The target is a stress-response A/B barrel domain-containing protein from the Bacteroidota/Chlorobiota group. The site is a mostly helical patch in its C-terminal half, and the binder is a 116-residue nanobody.

Target sequence: MKIRYLLFLGVIFLSACQSPQQEPAPSDAEATVGLLQHNVYFYLNEDVTEDQIADFEAGLEKLMSIEEIHSYQLGVPGSTEEREVTDHSFGYSIFSWFKTMEDYEIYAEHPTHLEFIDEYSSLWADVKVYDSEVISASE

Starting nanobody: QVQLQESGGGLVQAGGSLRLSCVASGRTFSDDVMVWFRQAPGKERKFVAAIGNVGIYYAESVKGRFTISRDNAKNTVHLQMNSLKPEDTAVYYCHSFHYSTYEHYWGKGTQVTVSS

All structures and outcomes here come from computation, and none from experiment. Residues are numbered sequentially along each chain, not by an antibody scheme. Every change is in the binder, and each variant is compared with the reference, the best design up to that point.

## Valine 54 to glycine

Binder Val54, in CDR2, rests against the target's Glu105, Ile106 and Glu109, and its backbone hydrogen-bonds to Glu109. How does predicted binding shift, if at all, with V54G?

It shifts far downward, and no reliable binding arrangement emerges. Glycine removes the branched side chain and loosens the backbone, so the loop probably loses both a hydrophobic contact and some of its shape.

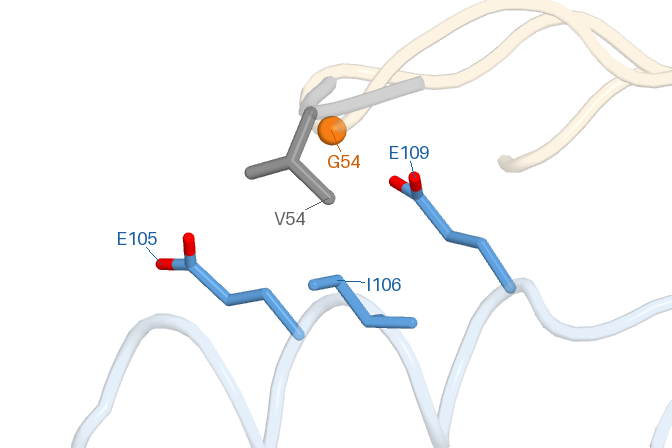
V54G beside target Glu105, Ile106 and Glu109, with the old side chain in gray, the new in orange and target residues in blue. Throughout, dashed lines are the polar contacts of just the one model drawn; the text counts only contacts that most of the models share.

## Leucines at 57 and 97

CDR2's Tyr57 hydrogen-bonds to target Glu109 and lies against it and Pro111. CDR3's Phe97 covers target His113, Leu114 and Ile117. Do Y57L and F97L together help, hurt or leave predicted binding alone?

They hurt badly, leaving the binder with no dependable placement. Leucine is hydrophobic but offers neither a broad ring nor a hydroxyl. Either substitution, or both, could be responsible.

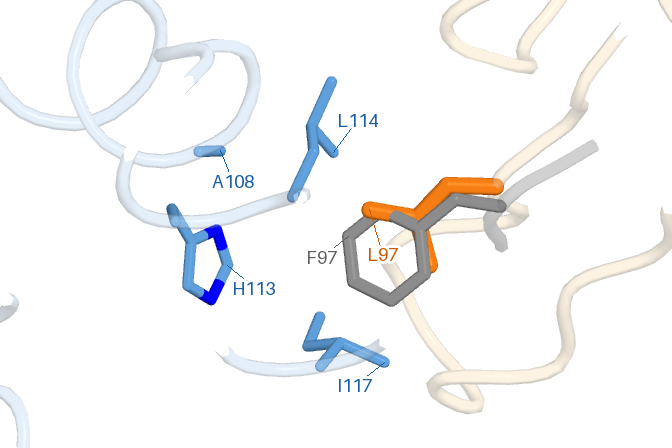
F97L with target Ala108, His113, Leu114 and Ile117.

## Positions 100 and 104

In CDR3, Ser100 has no stable target contact, while His104 touches target Ile117 and hydrogen-bonds to Ser121. True or false: S100R with H104Q is expected to cost some binding?

False; predicted binding improves, and this variant becomes the reference. Binder Gln104 keeps the bond to Ser121 but leaves Ile117, and Arg100 has no lasting partner in this model. Added positive charge might suit the acidic site, but neither change can be credited alone.

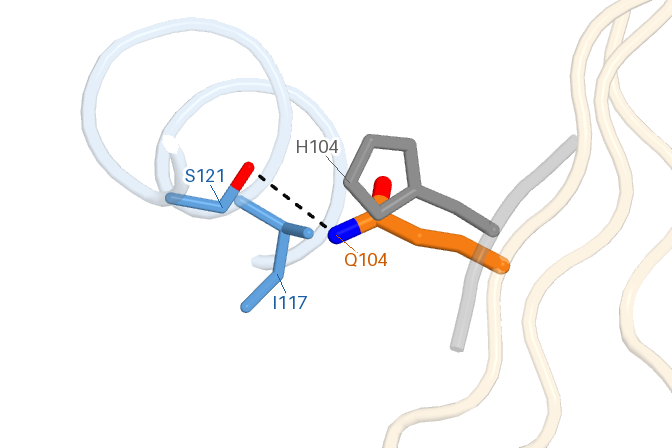
H104Q with target Ile117 and Ser121.

## Histidine 98 to asparagine

His98, also in CDR3, makes no consistent contact with the target. Is it fair to claim that the H98N variant and the reference are predicted to bind about equally?

No; the variant does better, and H98N is carried forward. Asn98 has no stable target contact either, so contacts do not explain the gain. An effect on the loop's shape is possible.

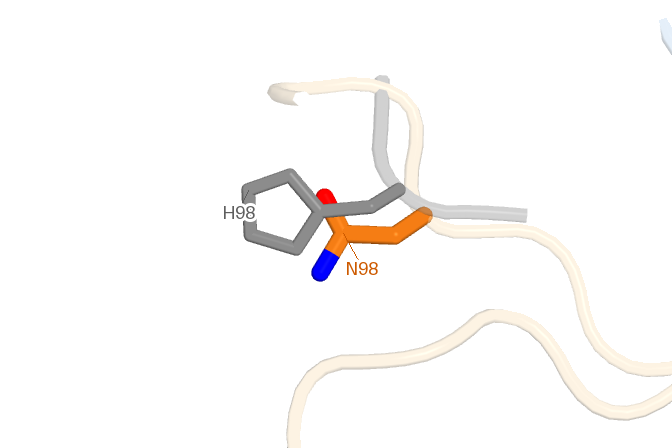
H98N, with no target residue near enough to draw.

## Phenylalanine 97 to tyrosine

Binder Phe97 lies across target His113, Leu114 and Ile117. Plainly put, does F97Y help or harm modelled binding?

It helps, and joins the reference. Tyr97 covers the same residues, while other contacts disappear: binder Val33 with Leu114, Tyr102 with Ile117, and Gln104 with Ser121. Tyrosine keeps the ring and adds a hydroxyl that may suit a partly exposed position, although no new hydrogen bond accounts for the improvement.

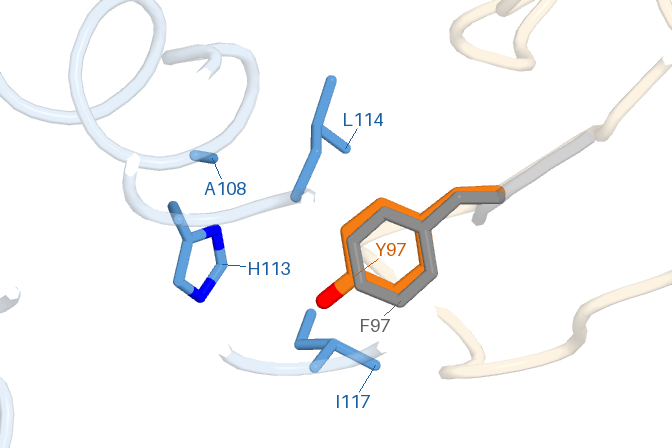
F97Y with target Ala108, His113, Leu114 and Ile117.

## Positions 53 and 102

CDR2's Asn53 hydrogen-bonds through its backbone to target Glu109, and CDR3's Tyr102 now only grazes target His38 and Val129. Which way, if any, does computed binding move with N53T and Y102R?

It moves sharply down. Thr53 keeps the backbone bond and adds another hydrogen bond to Glu109, while Arg102 bonds to the backbone of target Val127. However, binder Phe47 loses Leu114 and Tyr97 loses His113. The new polar contacts may come at the expense of central packing, though the two changes cannot be separated.

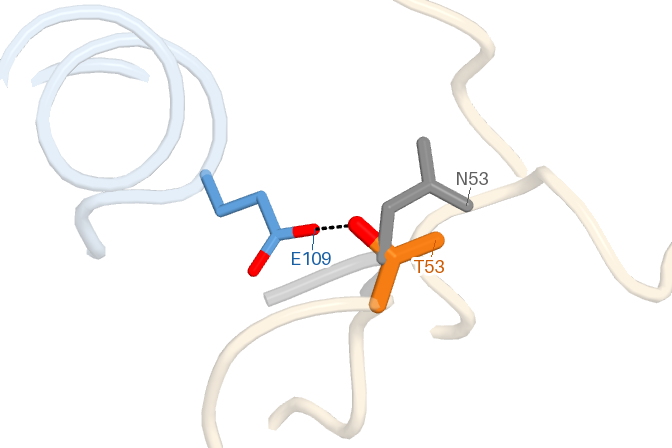
N53T with target Glu109.

## Glycine 52 to valine

Gly52, in CDR2, only brushes target Glu109. Would you rate G52V as helpful, harmful or neutral for predicted binding?

Very harmful, and the model finds no convincing complex. A branched side chain may crowd the neighboring residues that hold Glu109, or the loop may need backbone angles that favor glycine.

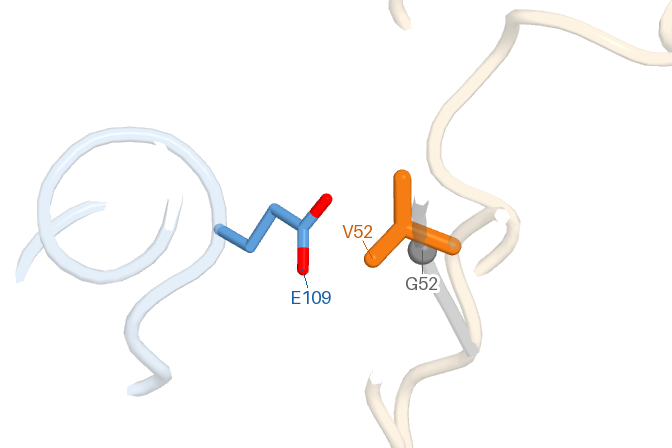
G52V near target Glu109, with the variant laid onto the earlier design's pose.

## Positions 35 and 100

CDR1's Val35 touches target Leu114, and in the current reference Arg100 forms a salt bridge with target Glu105. True or false: V35F with R100K is predicted to lose binding?

True, and the loss is large. Phe35 reaches Pro111 as well as Leu114, Lys100 holds no stable contact, and the binder shifts position. Binder Val33, Val54 and Tyr57 gain contacts, but framework Phe37 leaves target Leu114 and Asp118, and Arg45 loses its salt bridge to Asp118. The bulky ring plausibly wedges the framework away, though it is not tested alone.

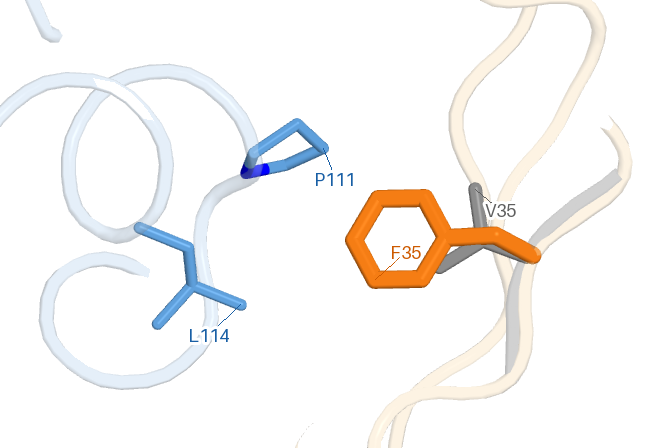
V35F with target Pro111 and Leu114, with the old binder laid onto the new pose.

## Glycine 52 to arginine

Binder Gly52 sits just within reach of the target's negatively charged Glu109. Does the claim hold that G52R leaves predicted binding about equal?

It does not; the variant is far worse and has no trustworthy placement. Arginine could in principle pair with glutamate, but complementary charge probably counts for little if the loop cannot accommodate the side chain.

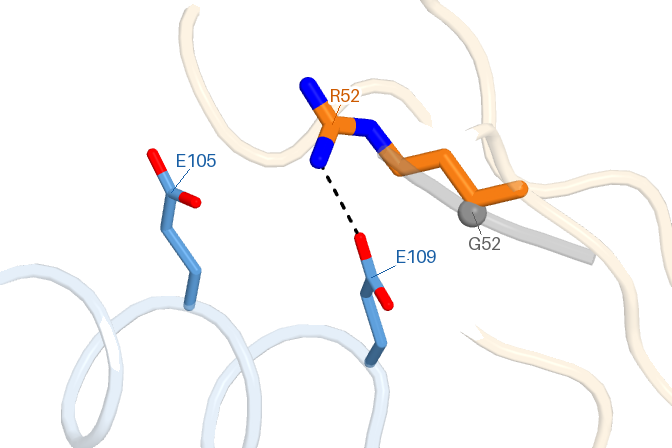
G52R with target Glu105 and Glu109.

## Tyrosine 102 to aspartate

Binder Tyr102 skims His38 and Val129 on the target's strands. Is Y102D a help or a harm to computed binding?

Neither, really, so the reference stands. Asp102 has no persistent target contact. Trading a large ring for a small acid with so little effect suggests that this position lies outside the working interface.

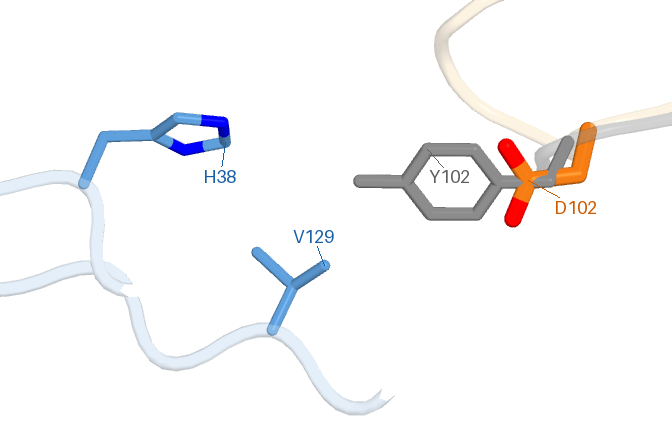
Y102D with target His38 and Val129.

## Arginine 100 to serine

Binder Arg100 pairs with target Glu105. Does restoring the original serine, R100S, shift predicted binding?

It doesn't shift appreciably, and the reference keeps arginine. Ser100 lacks a stable contact, while binder Tyr99 gains a hydrogen bond to target Glu109. The salt bridge seems dispensable, perhaps because water competes for it or the new bond compensates. This hints that H104Q and V35F mattered more in their respective pairs, without proving it.

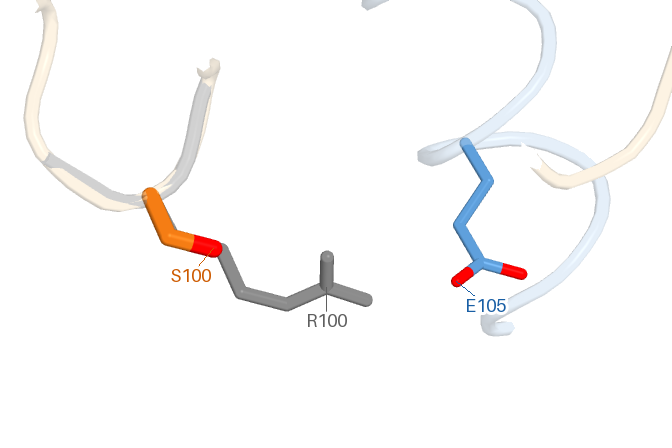
R100S with target Glu105.

## Tyrosine 102 to glycine

The reference still has Tyr102 in glancing contact with target His38 and Val129. Is removing its side chain with Y102G predicted to help, hurt or be neutral?

It is about neutral and is not adopted. Gly102 makes no lasting target contact. Together with aspartate, this indicates that the ring contributes little, so its removal alone is unlikely to explain the drop with N53T and Y102R.

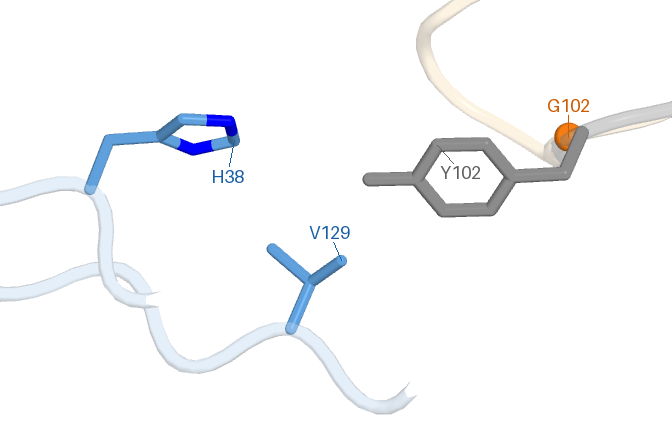
Y102G with target His38 and Val129.

## Glycine 52 to tyrosine

Binder Gly52 makes only the lightest contact with target Glu109. True or false: G52Y would cost the binder some of its modelled binding?

True, a great deal, and again no credible complex forms. Branched, charged and aromatic replacements all fare alike, which points to limited space or backbone geometry as the constraint.

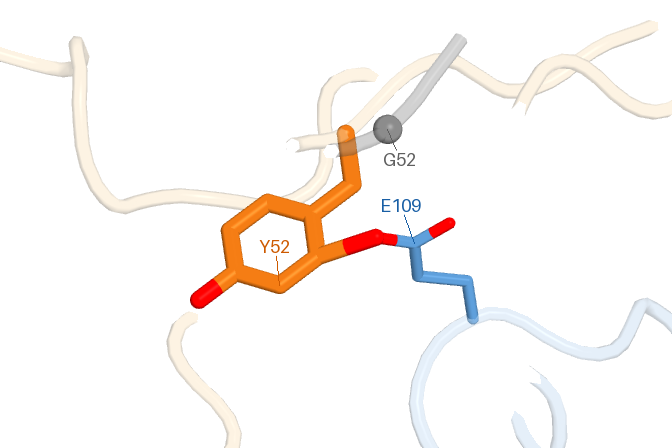
G52Y with target Glu109.

## Positions 53 and 99

The backbone of binder Asn53 bonds to target Glu109. CDR3's Tyr99 hydrogen-bonds to target Glu105 and nestles against Glu105, Ala108 and Glu109. Is a variant with N53R and Y99S expected to bind about as well as the reference?

No; it is predicted to bind worse. Arg53 preserves the backbone bond, whereas Ser99 scarcely reaches Ala108. Losing the tyrosine's surface and hydrogen bond is a likely cause, but arginine may contribute too.

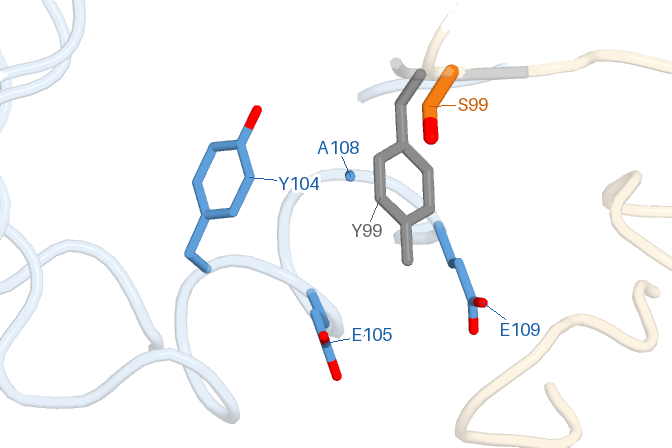
Y99S with target Tyr104, Glu105, Ala108 and Glu109.

## Glycine 55 to lysine

CDR2's Gly55 makes a backbone hydrogen bond to target Glu109. In plain terms, does G55K help or harm predicted binding?

It harms it. Lys55 leans on target Ile106, but the backbone bond is gone and no salt bridge replaces it. Binder Val54 also loses Glu105, and Phe47 loses Leu114. Glycine probably permits a turn that presents the backbone to Glu109.

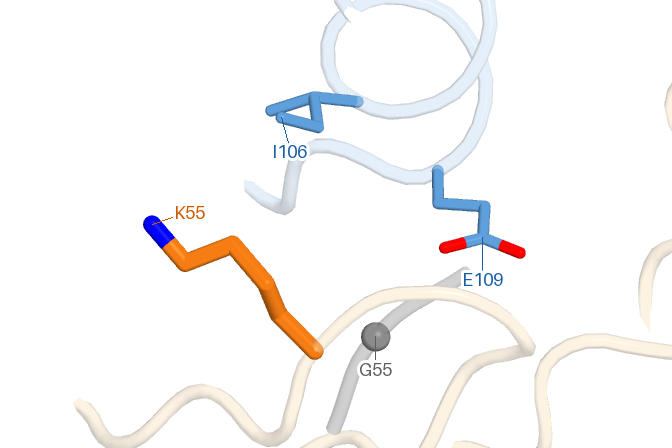
G55K with target Ile106 and Glu109.

## Valine 54 to proline

In the reference, Val54 sits against target Glu105 and Ile106 and bonds through its backbone to Glu109. How, if at all, does V54P move computed binding?

Far downward. Pro54 retains only faint contact with Glu109, and binder Tyr99 stops resting against that residue. Proline has no backbone NH to donate to a carboxylate. Glycine has one and also fares poorly, so this position seems to need both the donor and a suitable side chain.

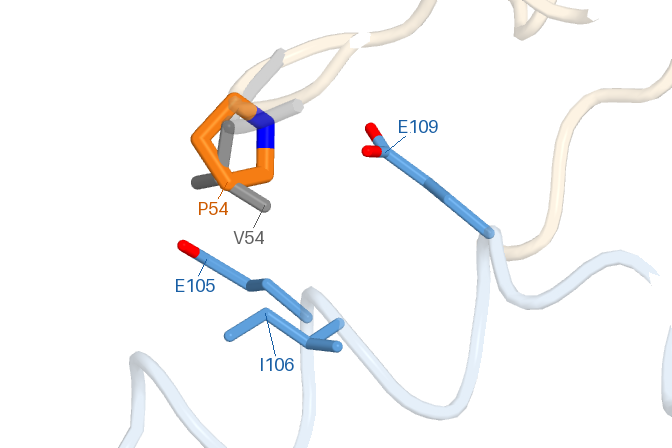
V54P with target Glu105, Ile106 and Glu109.

## Tyrosine 57 to threonine

Binder Tyr57 hydrogen-bonds to target Glu109 and lies along Glu109 and Pro111. For predicted binding, is Y57T helpful, harmful or neutral?

Harmful. Thr57 keeps only the Pro111 contact, and binder Gly55 loses its bond to Glu109. New contacts from binder Phe37 to Glu115 and Val54 to Glu109 do not make up the difference. Threonine has a hydroxyl but probably lacks the reach, consistent with the poor result when leucine occupies this position in a paired change.

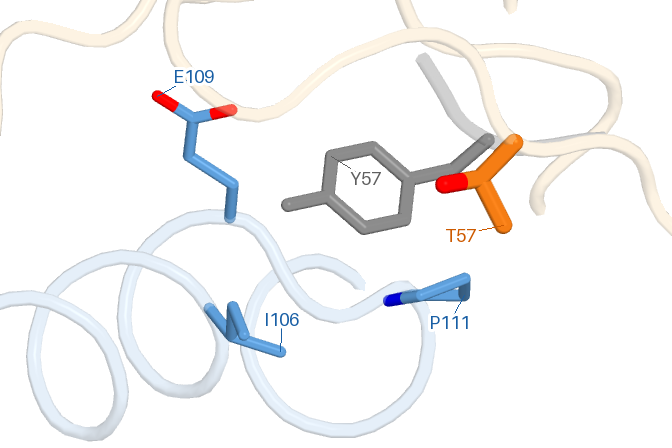
Y57T with target Ile106, Glu109 and Pro111.

## What this target wants

The best design carries F97Y, H98N, S100R and H104Q. It is predicted to bind far better than the starting nanobody, with a confidently modelled interface.

Final sequence: QVQLQESGGGLVQAGGSLRLSCVASGRTFSDDVMVWFRQAPGKERKFVAAIGNVGIYYAESVKGRFTISRDNAKNTVHLQMNSLKPEDTAVYYCHSYNYRTYEQYWGKGTQVTVSS

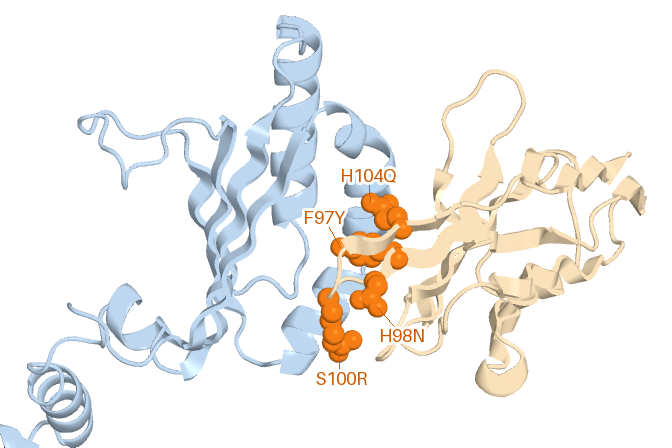
The whole final complex, with the target in pale blue, the binder in pale orange and side chains that differ from the start as orange spheres.

The predictions favor a CDR2 that wraps around target Glu109, with backbone hydrogen bonds from binder positions 53 to 55. That means glycine at 52 and 55, valine at 54 against target Glu105 and Ile106, and tyrosine at 57 reaching Glu109 and Pro111.

Over target His113, Leu114 and Ile117, they favor an aromatic at binder position 97, with tyrosine ahead of phenylalanine. Binder Tyr99 beside Glu105 and a compact Val35 beside Leu114 also look worth keeping, though that evidence comes from paired changes. The framework completes the modelled interface: Phe37, Phe47 and Trp106 meet the target's surface from Pro111 to Asp118, and Arg45 pairs with Asp118. None of these framework residues is varied directly.

Binder positions 100 and 102 appear more tolerant. Asn98 is favored for reasons the contacts do not reveal, and Gln104 is supported only as part of a pair. The predictions argue against filling the CDR2 glycines, putting glycine or proline at 54, shortening Tyr57, or adding positive charge merely because a glutamate is near. New contacts do not seem to pay when they disturb the fit around target Glu109 and Leu114.